The target is a Peptidase A2 domain-containing protein from Chromatiales, and the binder is a 66-residue miniprotein.

Target sequence: MMLPIPMLADDQITVPMHDKGTATYYVPVSIAGWGTGDFLVDTGASHMAINQAALNSLKANDQADYIKHLIGTLADGGQITVPVYRIASVMIGQDCVLTNVEAAVFPGQTRNILGLSALRQAAPFQFAVDPPTLVLDGCQPDTHTANLD

Starting binder sequence: GITFEFDVEFAGRRYHVSVTDDDDPVDEDDDYTPFPVLTPDGILFVFLKMEDGSYIYIKEINLKAQ

Modelled complex:
Amino acid sequence: MMLPIPMLADDQITVPMHDKGTATYYVPVSIAGWGTGDFLVDTGASHMAINQAALNSLKANDQADYIKHLIGTLADGGQITVPVYRIASVMIGQDCVLTNVEAAVFPGQTRNILGLSALRQAAPFQFAVDPPTLVLDGCQPDTHTANLD
Amino acid sequence: GITFEFDVEFAGRRYHVSVTDDDDPVDEDDDYTPFPVLTPDGILFVFLKMEDGSYIYIKEINLKAQ
């Protein structure tokens, strides 16, 4: 049983979450070429989610590249496509910068969603609720001081 | 908040899906129809189709994790 792992907790990035209601917690996210918005923290979402207007801004600033699209079917047999783009740079809170984040672009009105495609890059992470805080262990400043000669 | 239910078939199984969302842009008095979109991998994107023909995306559900 390996027990001494907690000694690295001081390297964590903590992001206060805004509680907008029962089981809905938001963090500020900044995306180069678009701006800053509140994103719903959702570990049940496979992808970061944005709307078409955000995508249009990112494309106009060369900050997003098309990867693929997902094809879904409806109960009535109709089809819908959901494009997936690679976003060059995404910042969670003030200090956690991620690169090459995959985002799904949903039609219609969409809450901004911070899904696993982003959260995975900052893993391990913790979703704390008293106070509401997103703790990001895998999104560290360059702090490899033990390896510096 | 909203609460609604629907059935979907995937890989020869029928799933009964119940969705509750207290922080969505739709209140329960609005007219809408559940509009689930199923991918071949068993991922369900849940939308609402509003009376005016617009769509609101609600959430993702992985049917294989049910």
């Amino acid at each position: 049983m390996m027990l001494p792992i907690p000694m690295l907790a001081d390297d964590q990035i903590t992001v206060p979450m805004h509680d907008k209601g029962t089981a809905t917690y938001y963090v500020p996210v900044s995306i180069a070429g678009w701006g800053t918005g509140d994103f719903l923290v959702d570990t049940g979402a496979s992808h970061m989610a944005i709307n078409q207007a955000a995508l249009n801004s990112l494309k106009a600033n060369d900050q997003a590249d098309y990867i693929k699209h997902l094809i879904g079917t409806l109960a009535d047999g109709g089809q819908i496509t959901v494009p997936v783009y690679r976003i060059a740079s995404v910042m969670i809170g003030q200090d956690c910068v991620l690169t090459n984040v995959e985002a799904a672009v949903f039609p219609g009105q969409t809450r901004n969603i911070l899904g696993l495609s982003a959260l995975r890059q900052a893993a391990p992470f913790q979703f704390a609720v008293d106070p509401p805080t997103l703790v990001l262990d895998g999104c560290q400043p360059d702090t490899h001081t033990a390896n510096l000669d | 908040g909203i609460t609604f239910e629907f059935d979907v078939e995937f890989a020869g199984r029928r799933y009964h899906v119940s969705v509750t969302d207290d922080d969505d842009p739709v209140d329960e008095d609005d007219d809408y129809t559940p509009f689930p979109v199923l991918t071949p991998d068993g991922i369900l994107f849940v939308f609402l189709k509003m009376e005016d023909g617009s769509y609101i995306y609600i959430k993702e559900i992985n049917l294989k994790a049910q």

Everything said here about structure and binding comes from computational prediction, not from laboratory measurement.

The first mutant carries Y57I, a substitution in the binder's strand 5. It is predicted to weaken binding by a large margin, so the starting design remains the parent. In the parent, Y57 lies against the target's F106, T110 and I113, and its backbone pairs with that of Q109. For I57 the model offers no placement reliable enough to read contacts from. A plausible reason is that isoleucine, smaller and not aromatic, cannot fill the space the tyrosine ring fills.

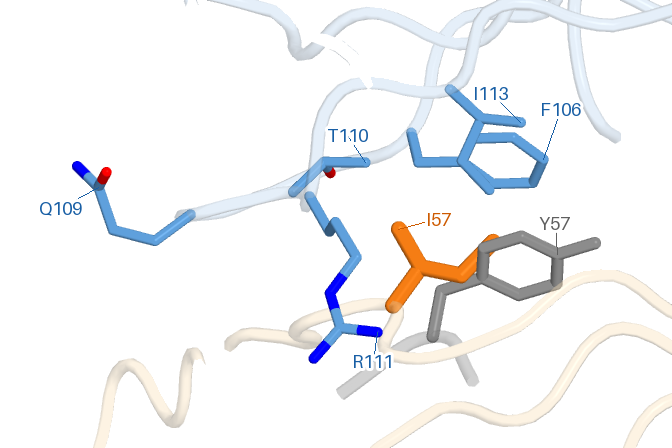
Close-up of Y57I, with the target's F106, Q109, T110, R111 and I113 drawn; the old side chain is gray, the new one orange and the target blue. These views use one predicted model apiece and draw its polar contacts as dashes; the text counts only contacts that most of the models share.

Next comes D23T, in a binder loop. This mutant scores below the parent, which is kept. D23 sits against the target's T24 and Y26, hydrogen-bonds to Y26, and uses its backbone to hydrogen-bond to R111. The pose of the T23 version is too uncertain to say which of these contacts survive. Threonine is polar but uncharged, so the loss of aspartate's negative charge near the positive R111 may be part of the cost.

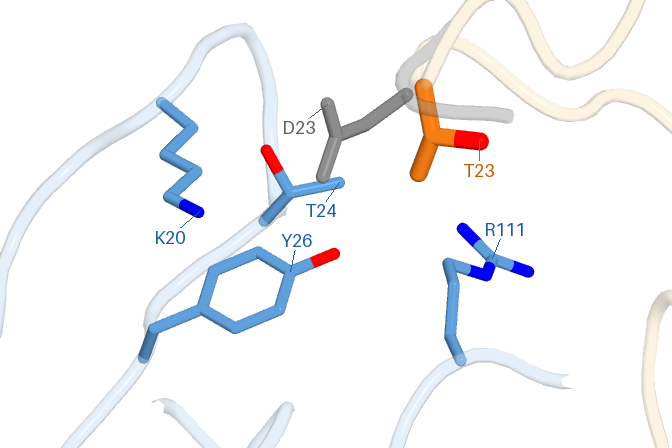
Close-up of D23T, the variant laid onto the earlier design's pose, with the target's K20, T24, Y26 and R111 drawn.

Two substitutions now arrive together: F35A in strand 3 and L48A in strand 4. The modelled interface improves, and the double mutant becomes the new parent, carrying both alanines forward. F35 rests on the target's L74, whereas A35 only grazes it; position 48 has no lasting target contact before or after. Elsewhere, P25 settles against R111, while the backbone hydrogen bonds from Y55 and Y57 to Q109 drop out of the predicted contacts. On balance the contacts do not explain the gain, and nothing here separates the effect of one alanine from the other.

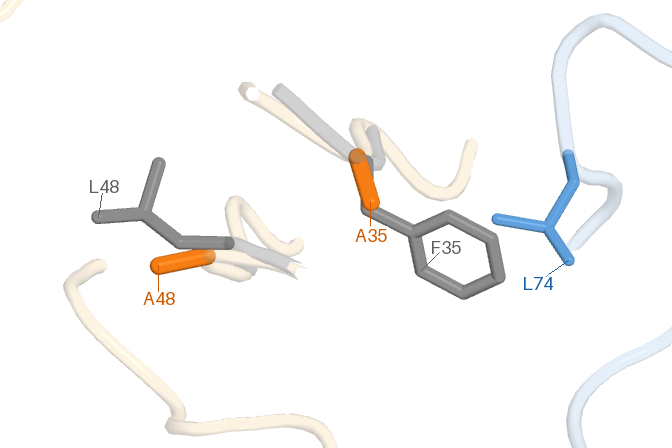
Close-up of F35A and L48A, with the target's L74 drawn.

D23H returns to the loop aspartate. Here the prediction is weaker binding, and the parent stands. D23 now touches the target's K20 as well as T24 and Y26, and still hydrogen-bonds to Y26 and, through its backbone, to R111. H23 keeps no lasting contact with the target, and P25 loses its hold on R111. Histidine is bulkier and lacks aspartate's negative charge, which may suit a site flanked by K20 and R111 poorly.

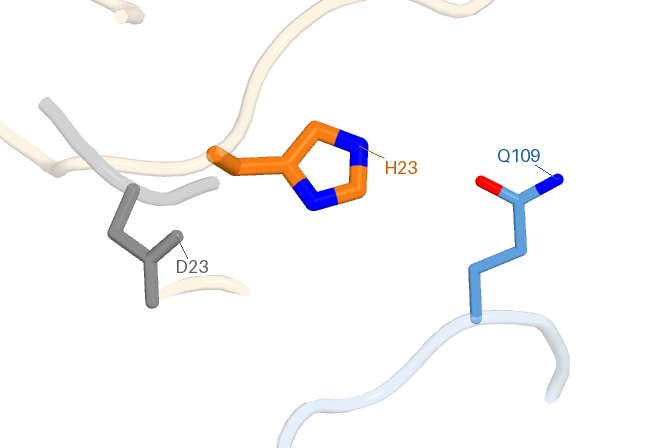
Close-up of D23H, the old binder laid onto the new pose, with the target's Q109 drawn.

D22E changes the neighboring loop residue. The mutant scores about level with the parent, which is retained. D22 lightly brushes the target's T22, and the longer E22 sits more firmly against it. The negative charge is the same in both, so it is perhaps unsurprising that the extra contact brings no clear predicted gain.

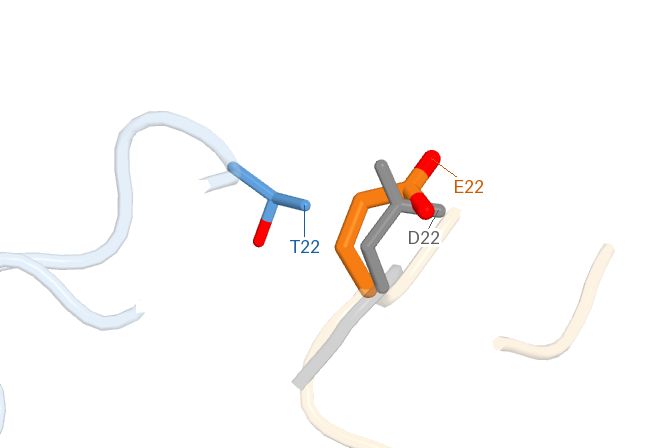
Close-up of D22E, with the target's T22 drawn.

E60Q, in strand 5, swaps an acid for its uncharged amide. It scores below the parent, so E60 stays. E60 lies against the target's A45 and S46, and its side chain hydrogen-bonds to S46, both to the backbone and to the side chain. Q60 keeps the packing and bonds to the backbones of S46 and H47, but loses the bond to the S46 side chain. Since the two residues are nearly the same size, the missing negative charge is a reasonable suspect.

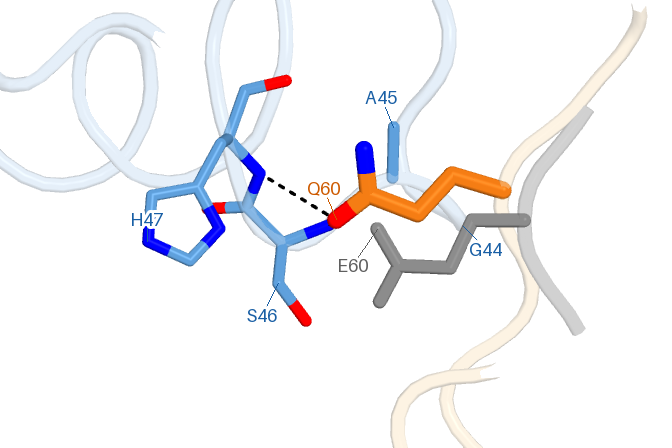
Close-up of E60Q, with the target's G44, A45, S46 and H47 drawn.

P25L alters the loop close to the target's R111. Binding is predicted to strengthen, and this mutant becomes the parent, adding L25 to A35 and A48. Both P25 and L25 rest against R111, so that contact alone does not account for the result. What changes is nearby: D22 gains a backbone hydrogen bond to T22, and D23 gains a hydrogen bond to T22 and a salt bridge with R111. In exchange, D21 gives up its salt bridge with R111, and D23 its backbone bond there. The new aspartate contacts may contribute to the gain.

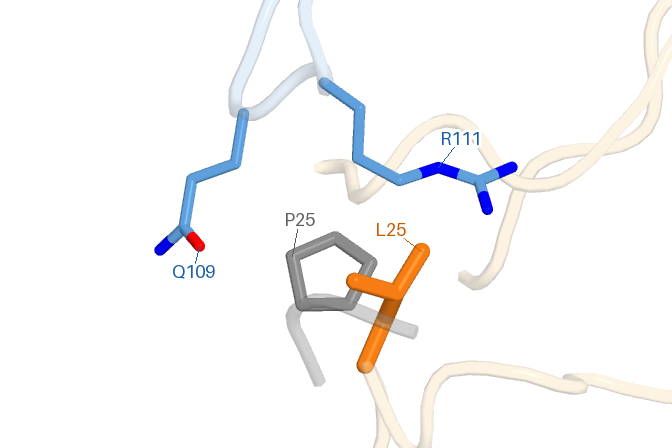
Close-up of P25L, with the target's Q109 and R111 drawn.

The next mutant pairs L25D with Y57F. The modelled interface deteriorates badly, and the parent is unchanged. The D25 side chain hydrogen-bonds to the backbones of T110 and R111, in place of leucine's packing on R111. F57 still covers F106, T110 and I113, but its backbone now bonds to T110 instead of Q109. D21 gains a salt bridge with R111, while D22 and D23 lose their hydrogen bonds to T22, and D23 also loses one to T24. These losses may matter, but the contacts gained make the size of the drop hard to explain, and the pair cannot be split on this evidence.

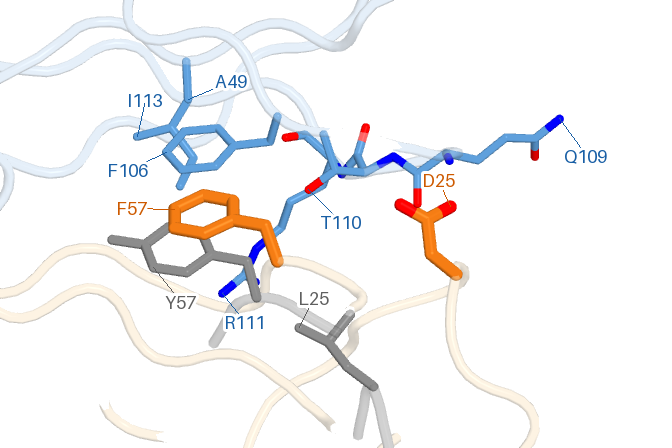
Close-up of Y57F and L25D, with the target's A49, F106, Q109, T110, R111 and I113 drawn.

F47Y adds a hydroxyl group to an aromatic side chain in strand 4. The mutant scores below the parent, and F47 is kept. F47 sits on the target's F106 and P107. Y47 instead touches I80 and hydrogen-bonds to the backbone of P107, while D23 loses its bond to T22. One reading is that the new polar contact does not repay the hydrophobic packing given up.

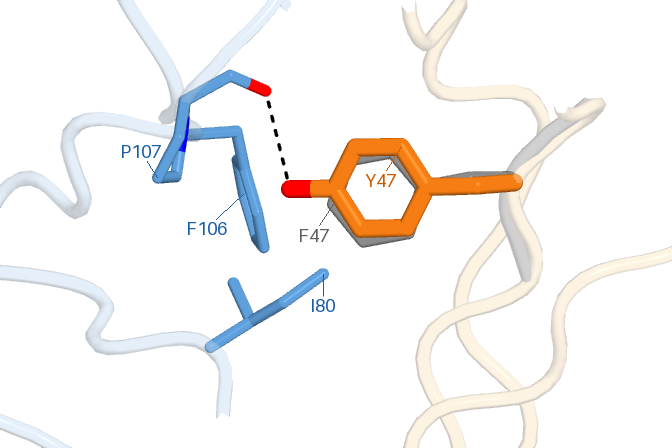
Close-up of F47Y, with the target's I80, F106 and P107 drawn.

D23S places a small, neutral side chain in the loop. Weaker binding is predicted, so the parent keeps its aspartate. D23 hydrogen-bonds to the target's T22, T24 and Y26 and forms a salt bridge with R111; S23 merely rests against R111. D21 picks up a salt bridge with R111 and L25 reaches Q109 and T110, yet the score still falls. Serine has no charge with which to replace the aspartate's salt bridge, a likely part of the loss.

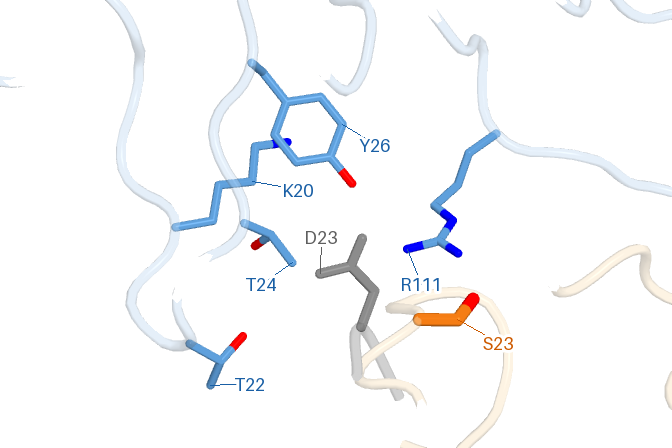
Close-up of D23S, with the target's K20, T22, T24, Y26 and R111 drawn.

V37L in strand 3 is combined with F45N in strand 4. This double mutant scores far below the parent, which stays in place. V37 lies against the target's G72, L74 and I80, and F45 against L70, V82 and F106. The new pose is too unsure to show what replaces these contacts. Asparagine is polar and would sit poorly in such hydrophobic surroundings, but the larger leucine may also do harm, and the blame cannot be divided.

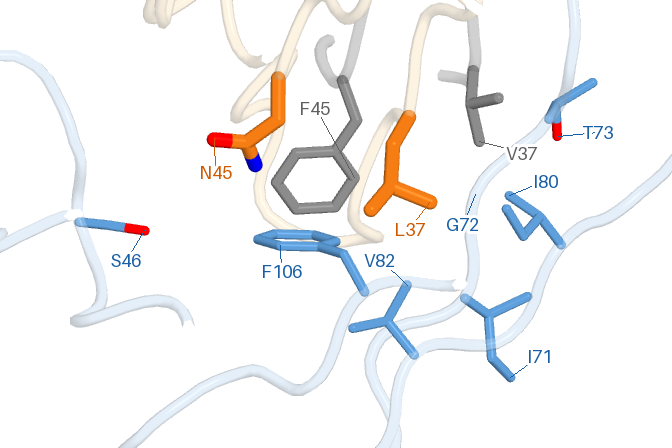
Close-up of V37L and F45N, with the target's S46, I71, G72, T73, I80, V82 and F106 drawn.

L25Q in the loop is tried along with I56K in strand 5. The predicted interface is worse, and the parent holds. Q25 still rests against R111, but K56 loses the contact that I56 makes with Q109. The lost contact may contribute, as may the exchange of two hydrophobic side chains for polar ones; which substitution matters more is unknown.

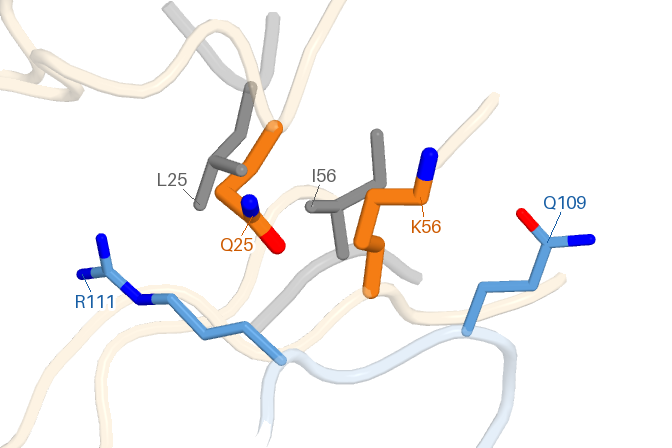
Close-up of L25Q and I56K, with the target's Q109 and R111 drawn.

Y57F now appears alone, removing only the tyrosine's hydroxyl. It is predicted to weaken binding, and Y57 remains. F57 keeps its packing on F106, T110 and I113 but loses the backbone pairing with Q109. D22 and D23 lose hydrogen bonds to T22, and D23 one to T24, while E60 gains bonds to H47. An aromatic ring by itself therefore seems insufficient here, although no direct target contact is recorded for the hydroxyl.

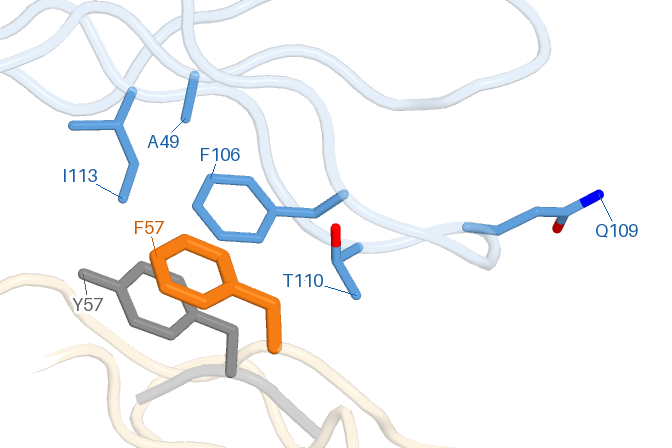
Close-up of Y57F, with the target's A49, F106, Q109, T110 and I113 drawn.

F45V tests strand 4 with a smaller hydrophobic side chain. Predicted binding drops sharply, and the parent keeps F45. The phenylalanine covers the target's L70, V82 and F106; V45 has no pose dependable enough to compare. Valine is hydrophobic too, so the likely shortfall is size, or the aromatic ring itself.

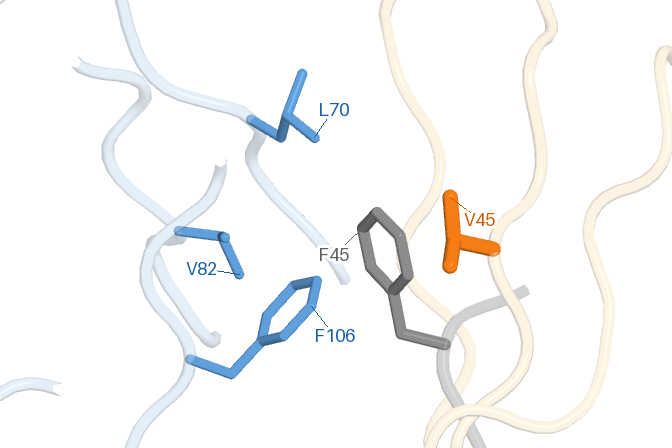
Close-up of F45V, with the target's L70, V82 and F106 drawn.

D24S, in the loop, is joined with F47Y. The pair scores on a par with the parent, which is retained. D24 grazes the target's T22, and S24 grazes R111. Y47 stays against P107 and hydrogen-bonds to its backbone, but leaves F106. Around them, D21 gains a salt bridge with R111, while D22 and D23 lose bonds to T22. F47Y alone scores lower, so D24S may offset its cost, though D24S is not tested by itself.

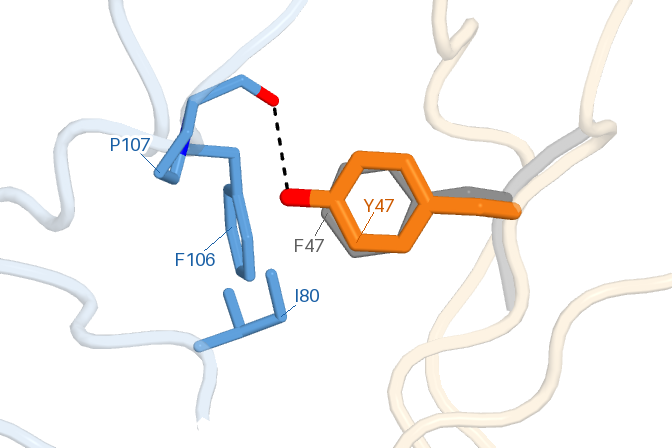
Close-up of F47Y, with the target's I80, F106 and P107 drawn.

L38M exchanges one hydrophobic side chain for another in strand 3. The mutant scores about the same as the parent, so L38 stays. Both residues pair with the target's T73 through their backbones, and neither side chain has a recorded target contact, which fits the flat result.

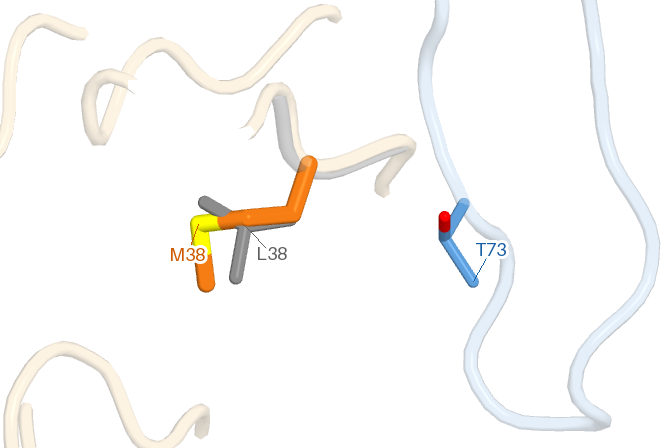
Close-up of L38M, with the target's T73 drawn.

The best design overall is therefore the start plus F35A, L48A and P25L. It scores far above the starting design, and its interface is modelled with confidence.

Final binder sequence: GITFEFDVEFAGRRYHVSVTDDDDLVDEDDDYTPAPVLTPDGILFVFAKMEDGSYIYIKEINLKAQ

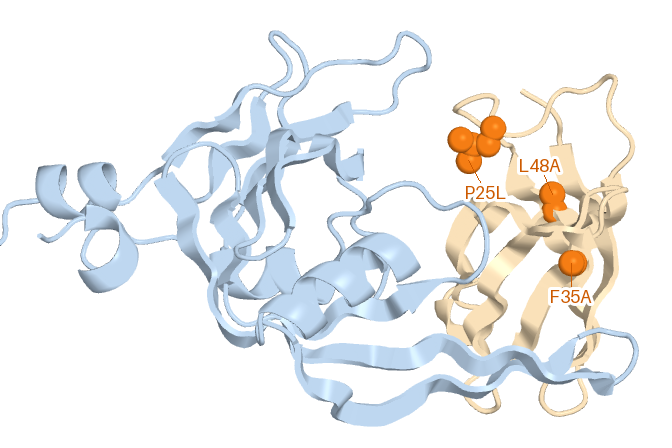
The whole final complex, target pale blue and binder pale orange, with the side chains that differ from the start shown as orange spheres.

What does this target want from a binder? The predictions favor an aromatic, hydrophobic center: F45 against L70, V82 and F106, where even valine scores far lower, and Y57 against F106, T110 and I113, where neither isoleucine nor phenylalanine suffices. F47 is best left as phenylalanine, although tyrosine breaks even alongside D24S. V37 fills the neighboring patch of G72, L74 and I80, but its one test is tangled with F45N.

Around this center, the predictions favor negative charge at two points. D23, facing R111 and the threonines T22 and T24, scores lower as threonine, histidine or serine. E60, beside S46, scores lower as glutamine. Position 22 accepts either acid, and position 38 accepts leucine or methionine while its backbone pairs with T73.

At position 25, leucine is favored over proline; aspartate and glutamine appear only in losing pairs, so the case against them is suggestive. The same doubt covers lysine at position 56. Alanines at 35 and 48 help as a pair, for reasons the contacts do not reveal. The main things to avoid are shrinking the aromatic residues at 45 and 57 and neutralizing the acids at 23 and 60.